# Tuning a minibinder against a bacterial 5'-nucleotidase

The target was a 5'-nucleotidase (nucleoside 5'-monophosphate phosphohydrolase) from Gammaproteobacteria, and the sequence used may be just one domain of it. The binding site was mostly helical, with a few loops, and mixed aromatic and aliphatic side chains with polar and charged ones.

Target sequence: MKWDWIFFDADETLFTFDSFTGLQRMFLDYSVTFTAEDFQDYQAVNKPLWVDYQNGAITSLQLQHGRFESWAERLKVEAGLLNDAFINAMAEICTPLPGAVSLLNAIRGNAQNRHHHQRL

Starting minibinder, 69 residues: MSKEAREELEKFKRLGIELAKETGDEELLKFVKEGYKMMAESDDPKVLDPIKVAIKIFERRLEEVKASQ

Folding the sequences together gives this model.
Amino acid sequence: MKWDWIFFDADETLFTFDSFTGLQRMFLDYSVTFTAEDFQDYQAVNKPLWVDYQNGAITSLQLQHGRFESWAERLKVEAGLLNDAFINAMAEICTPLPGAVSLLNAIRGNAQNRHHHQRL
Amino acid sequence: MSKEAREELEKFKRLGIELAKETGDEELLKFVKEGYKMMAESDDPKVLDPIKVAIKIFERRLEEVKASQ
């Protein structure tokens, strides 16, 4: 996770956005164990919303609230609050490792121990 | 890119540069400049989430840095 964030430029990938891990982290704060099956259900809602957003049929606010509407009802909280909590959880798991992480990834040939990057 | 995503991307750039300046972190400055370019050139509307996440990271780090001064 944090490794992928650090390498996003080196892999020519904008971000490796591990939303499953972020959702798991967020839902622990609500005493929910978020399973892979829950994530499949989430994506069945989330993916069409992004299509609608891309096509101009809904606003970003409608998308952000809509993807959490079912869980917000189940947990009796506002959907916007769950979206904010999701962004905060993602920020926690994407925070770069402290210290010499970029130095450890200078050598791709030491792949099992590779962490970070002056190479960027 | 939508107007909202562009505005968030400008905020990403501003906060990222501020954090790099406050910490003297030249690698962060390079990351911000390259990330801005990559996200500005992206056709993927889903970049809105990573942009908002990065902004939150920068805000937290700025608070931590200023609290330690």

At the start, the binder's third helix supplied most of the interface. Its Asp49 formed a salt bridge with target Arg67, while Val53 nestled among target Phe17, Ile87, Met90 and Ala91. Near the binder's N terminus, Ser2 and Glu4 hydrogen-bonded to target Tyr53 and Ser60, respectively.

All structures and binding changes here were computed by a model, not measured. Each step mutated the best design so far, called the reference.

## 1. Lys46Leu and Lys52Glu

This pair of helix 3 mutations was predicted to be deleterious. Leu46 kept the lysine's contact with target Trp50 and added Gln54, His117 and Gln118, while Glu52 traded packing against target Ile87 for a hydrogen bond to Gln64. The binder shifted, and its Ser2 and Glu4 lost their hydrogen bonds, which may have outweighed the gains. The starting design remained the reference.

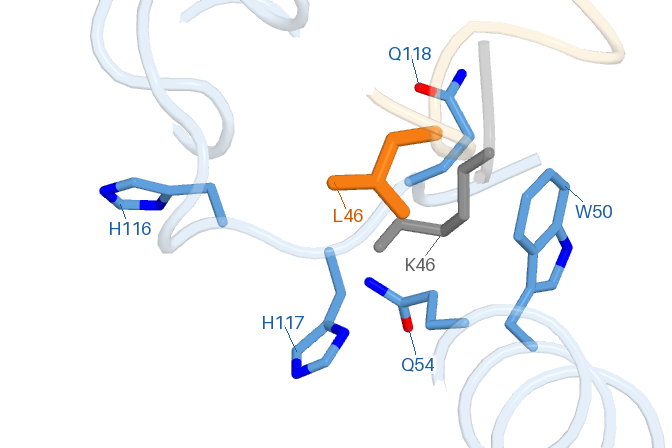
Lys46Leu with the old binder laid onto the new pose, showing the old side chain in gray, the new one in orange, and target residues including Trp50 and Gln54 in blue. The close-ups each come from a single predicted structure, whose polar contacts are dashed; a bond that most other predictions lack is treated as absent in the text.

## 2. Glu27Gln

Computed binding stayed about level with Glu27Gln, in helix 2. The glutamate had no stable partner, and the glutamine only grazed target Arg108, so removing the charge probably had little to disturb. The mutation was not kept.

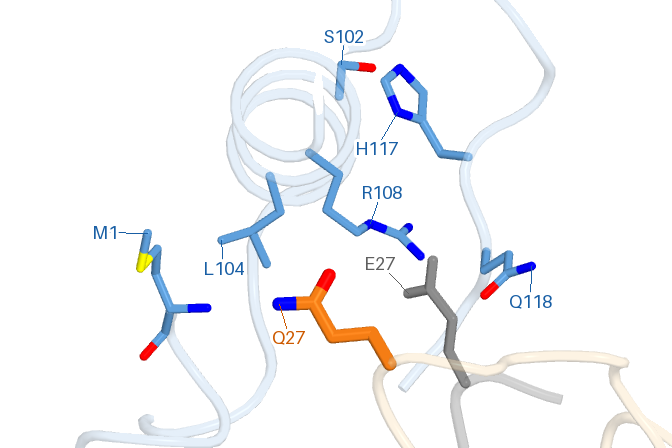
Glu27Gln with target residues including Leu104 and Arg108.

## 3. Pro50Arg

With Pro50Arg, in helix 3, predicted affinity increased. Proline had rested against target Phe17, and arginine reached both Phe17 and Phe8. As the binder shifted, its Asp43 also gained a backbone hydrogen bond to target Gln54. Arginine's long chain and flat, charged tip suit aromatic rings, which may explain the gain, though removing a proline from a helix could also have helped. This design became the reference.

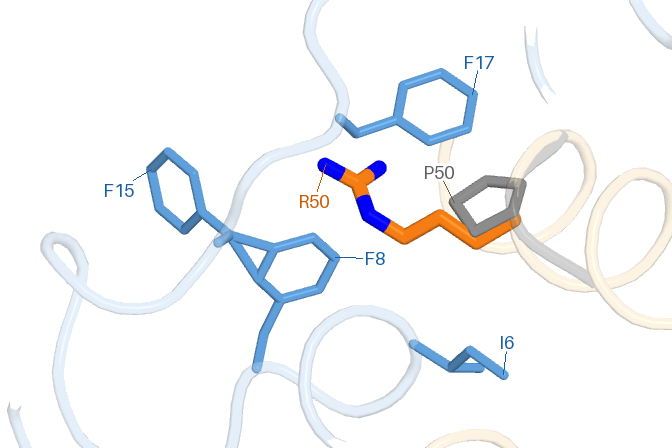
Pro50Arg with target Ile6, Phe8, Phe15 and Phe17.

## 4. Pro45Phe and Ile57Tyr

The design carrying Pro45Phe and Ile57Tyr was predicted to bind far worse. In the loop before helix 3, Pro45 had touched target Trp50, Tyr53 and Gln54, of which phenylalanine retained only Gln54. In helix 3, Ile57 had sat against target Trp3 and Ala91, whereas tyrosine just brushed Ala91. The larger rings seemed to fit poorly, although their separate effects were unknown. Both were dropped.

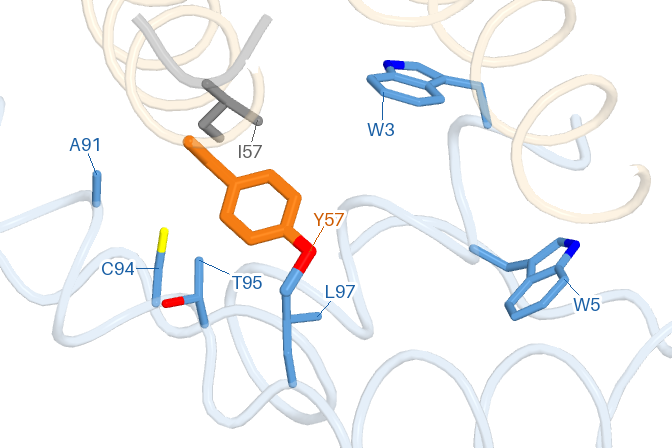
Ile57Tyr with target residues including Trp3, Ala91 and Cys94.

## 5. Asp25Ser

The loop mutation Asp25Ser was predicted to be neutral. Aspartate had only skimmed target Lys2 and Trp3, and serine found no lasting partner, suggesting a peripheral position. Elsewhere, binder Phe31 met target Trp5, while binder Asp43 lost its bond to target Gln54. The reference was unchanged.

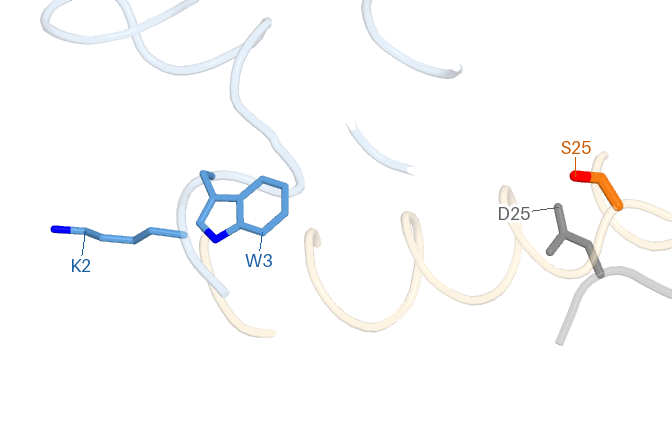
Asp25Ser with target Lys2 and Trp3.

## 6. Leu48Asn

Leu48Asn, in helix 3, sent computed binding sharply down. Leucine had lain against target Trp50 and Tyr53. Asparagine still touched Trp50 but now hydrogen-bonded to Tyr53, and the binder moved. A polar amide must give up water to enter an interface, and the new bond probably repaid neither that cost nor the lost hydrophobic packing. Leu48 stayed.

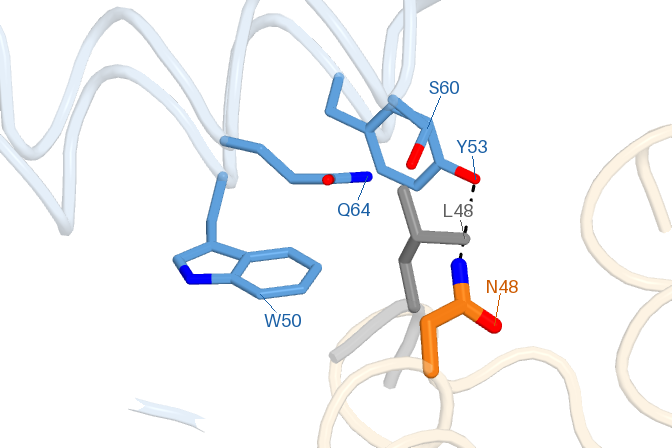
Leu48Asn with target Trp50, Tyr53, Ser60 and Gln64.

## 7. Asp25Val, Met39Tyr and Pro45Gln

Together, these mutations were predicted to be strongly deleterious. The model could not place the binder reliably, so there were no new contacts to interpret. In the reference, Asp25 and Met39 had little or no contact with the target, while Pro45 lay against target Trp50, Tyr53 and Gln54. That made the proline's loss a plausible but unproven cause. None was kept.

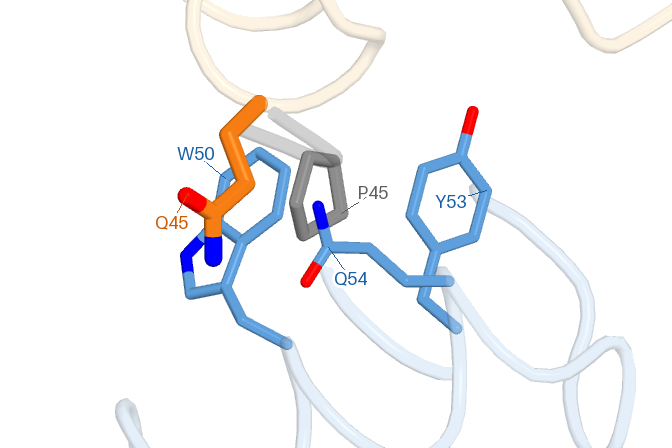
Pro45Gln with target Trp50, Tyr53 and Gln54.

## 8. Leu28Arg

Predicted affinity hardly moved with Leu28Arg, in helix 2. A hydrophobic contact with target Trp3 gave way to a salt bridge with target Asp4. Binder Arg60 also paired with target Glu92, while binder Asp43 lost its backbone hydrogen bond. The gains and losses may have cancelled, and the reference retained Leu28.

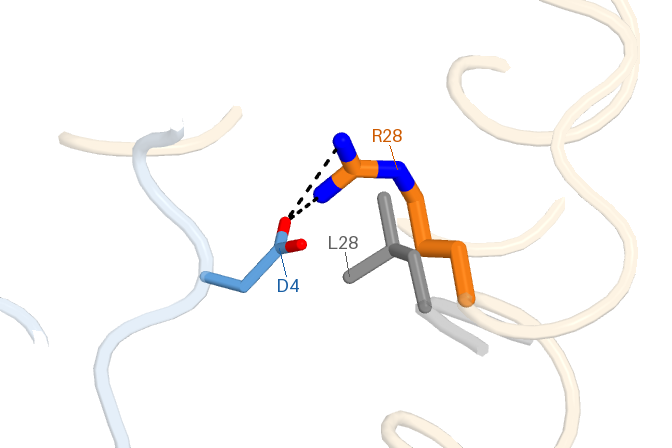
Leu28Arg with target Asp4, the old binder laid onto the new pose.

## 9. Met38Glu and Lys46Glu

Introducing glutamate at both positions was predicted to be beneficial. In helix 2, Met38 had touched target Phe7 and Asp9, whereas Glu38 made no consistent contact. Glu46 stayed against target Trp50 and formed a salt bridge with target Lys47, and binder Arg60 gained one with target Glu92. Reversing the charge near a target lysine offered an attractive explanation, but neither mutation was tested alone. Both entered the reference.

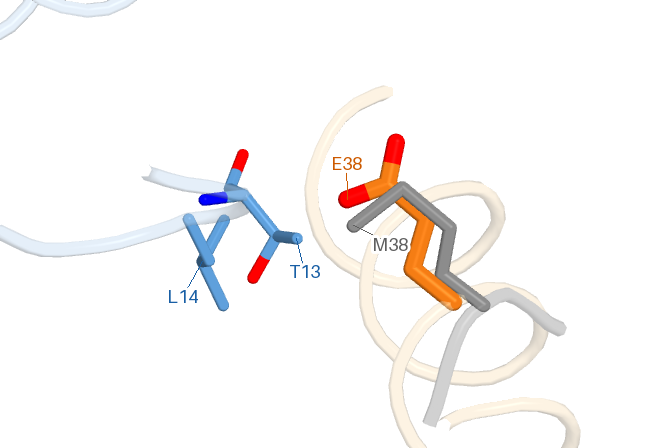
Met38Glu with target Thr13 and Leu14, the old binder laid onto the new pose.

## 10. Phe31Glu

Phe31Glu, in helix 2, left computed binding essentially unchanged. Phenylalanine had no persistent contact in this reference, while glutamate lay against target Trp3 and Phe7, and binder Ala54 met target Ile6. The added contacts brought no clear benefit, perhaps because aromatic rings offer a carboxylate little. The mutation was set aside.

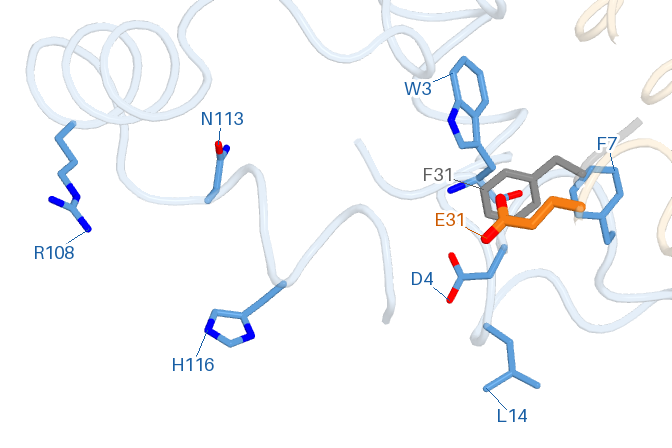
Phe31Glu with target residues including Trp3, Phe7 and Arg108.

## 11. Glu4Gln and Glu27Tyr

When Glu4Gln was paired with Glu27Tyr, predicted affinity decreased. In helix 1, Gln4 preserved the hydrogen bond to target Ser60, and Tyr27 gave a previously unengaged position a contact with target Arg108. The binder shifted, but these contacts did not explain the decline. The reference stood.

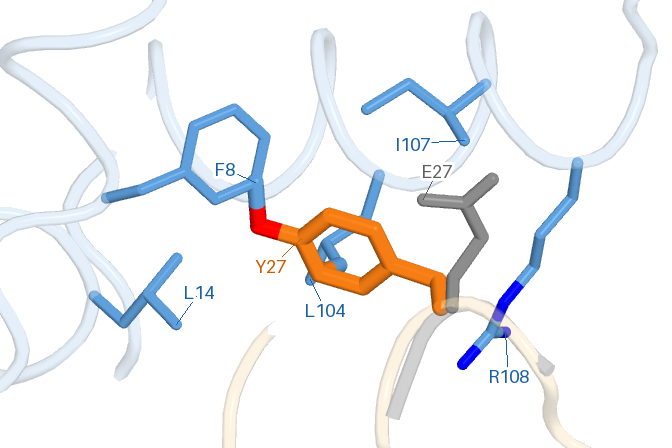
Glu27Tyr with target residues including Leu104, Ile107 and Arg108, the old binder laid onto the new pose.

## 12. Met39Tyr, Glu46Gly and Leu48Met

This triple mutant was predicted to bind much worse. No trustworthy placement emerged, leaving only the old contacts as clues. Glycine could not reproduce Glu46's salt bridge with target Lys47 and tends to destabilize helices, while methionine may have upset Leu48's fit against target Trp50 and Tyr53. Met39Tyr had also appeared in step 7, so it too was suspect. All were discarded.

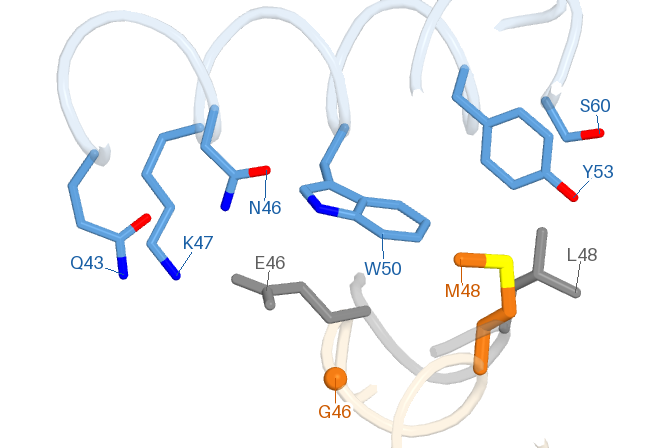
Leu48Met and Glu46Gly with target residues including Lys47, Trp50 and Tyr53, the variant laid onto the earlier design's pose.

## 13. Ser2Asp, Glu4Asp and Phe31Glu

Computed binding went up with this combination. Ser2 had engaged target Tyr53. Asp2 held that residue through a backbone hydrogen bond and also bonded to the side chain and backbone of target Ser60. The shorter Asp4 gave up its predecessor's bond to Ser60, and Glu31 only grazed target Phe7.

Helix 3 rearranged its contacts too: Glu46 left target Lys47 and Trp50 for Phe17 and a hydrogen bond to Ser19, while binder Val47 met target Trp50. Since Phe31Glu alone had looked neutral, the N-terminal mutations were the likelier contributors, though neither was isolated. All three were carried forward.

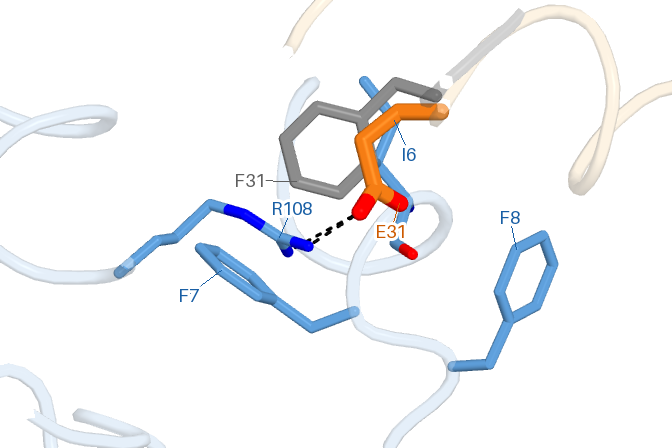
Phe31Glu with target Ile6, Phe7, Phe8 and Arg108, the old binder laid onto the new pose.

## 14. Asp44Trp and Asp49Met

Predicted affinity decreased steeply with Asp44Trp and Asp49Met. Loop position 44 made only glancing contact before and after. Met49 kept the packing against target Phe17 and Ile87 and added Phe86, but lost aspartate's hydrogen bond to target Gln64 and salt bridge with Arg67. Binder Glu46 also let go of target Ser19. Extra hydrophobic contact apparently could not replace these polar links, though Trp44 may have shared the blame. Neither mutation was kept.

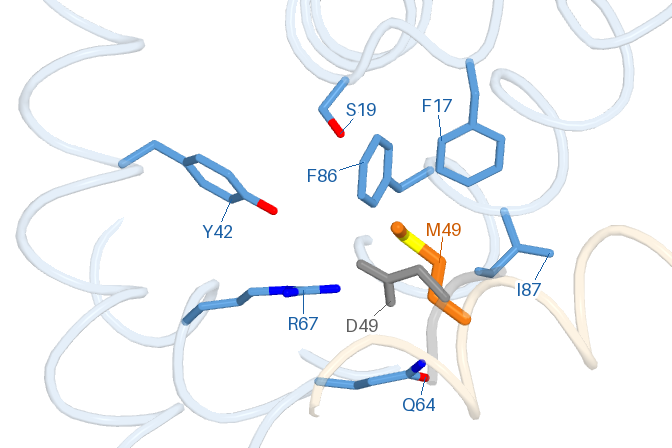
Asp49Met with target residues including Phe17, Gln64, Arg67, Phe86 and Ile87.

## 15. Asp2Ser, Glu38Lys and Lys52Leu

These mutations were together predicted to be deleterious. Restoring Ser2 kept contact with target Tyr53 but gave up that position's bonds to Ser60. Position 38 remained marginal. Leu52 held on to target Ile87 but not Gln64, and binder Asp49 also lost its bond to target Gln64. A thinner polar network may have been responsible, even though binder Asp4 gained a bond to the backbone of target Ser60. The reference stayed as it was.

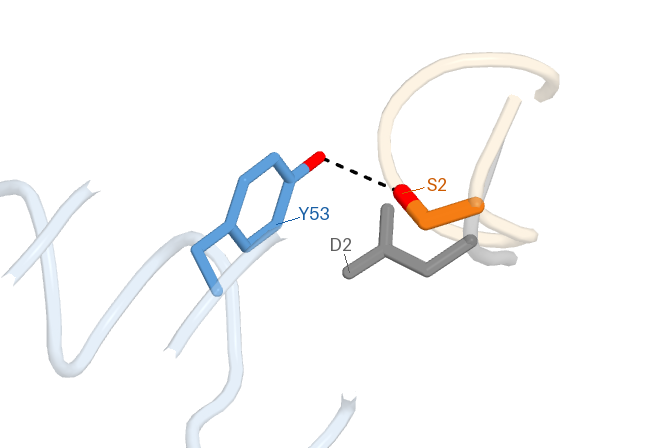
Asp2Ser with target Tyr53, the old binder laid onto the new pose.

## 16. Glu31Asn, Glu38Asn and Asp43Leu

Replacing these acidic residues was predicted to be neutral. Asn31 sat more closely against target Phe7, and Asn38 lost a faint contact with target Phe8. Asp43 had skimmed target Trp50 and Gln54, whereas Leu43 made a backbone hydrogen bond to Trp50. These charges seemed collectively dispensable, but the mutations were not adopted.

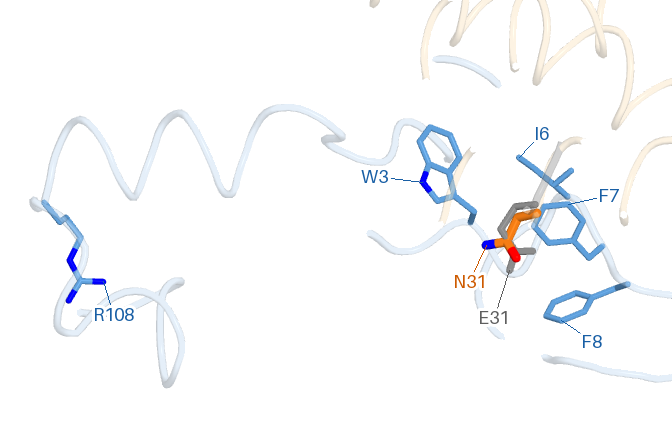
Glu31Asn with target residues including Trp3, Phe7 and Phe8.

## The final design

The best design came from step 13 and carried Ser2Asp, Glu4Asp, Phe31Glu, Met38Glu, Lys46Glu and Pro50Arg. It was predicted to bind far better than the start, with a confidently modelled interface.

Final sequence: MDKDAREELEKFKRLGIELAKETGDEELLKEVKEGYKEMAESDDPEVLDRIKVAIKIFERRLEEVKASQ

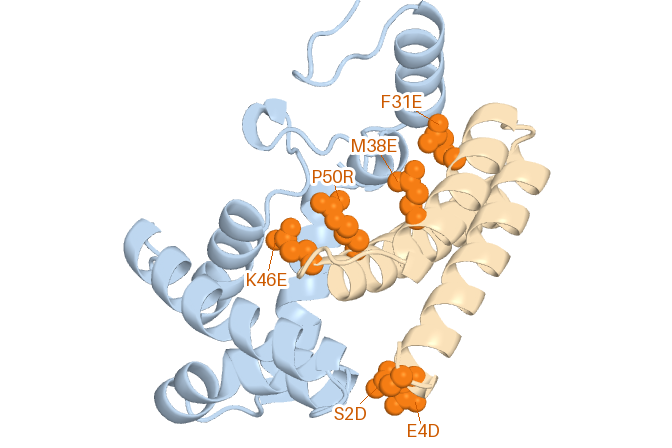
The whole final complex, with the target in pale blue, the binder in pale orange, and side chains that differ from the start as orange spheres.

## What this target wants from a binder

The predictions favored an interface carried by helix 3. The clearest evidence, from single mutations, supported hydrophobic Leu48 beside target Tyr53 and the long Arg50, which ended against target Phe15 and Phe17. Binder Val53, never mutated, and Ile57 covered the hydrophobic patch around target Ala91, while Pro45 and Val47 met target Trp50.

Combined mutations suggested that the predictions also favored acidic side chains with specific partners: Asp49 for target Gln64 and Arg67, Asp2 for target Ser60, and Glu46 for target Lys47 or Ser19, depending on the pose.

The model argued most directly against a polar amide at binder position 48. Less certainly, it disfavored removing the charge at 49, replacing Pro45 or Lys52, and placing tyrosine at 39 or 57. New contacts at positions 27, 28 and 31 were not enough on their own to raise predicted affinity.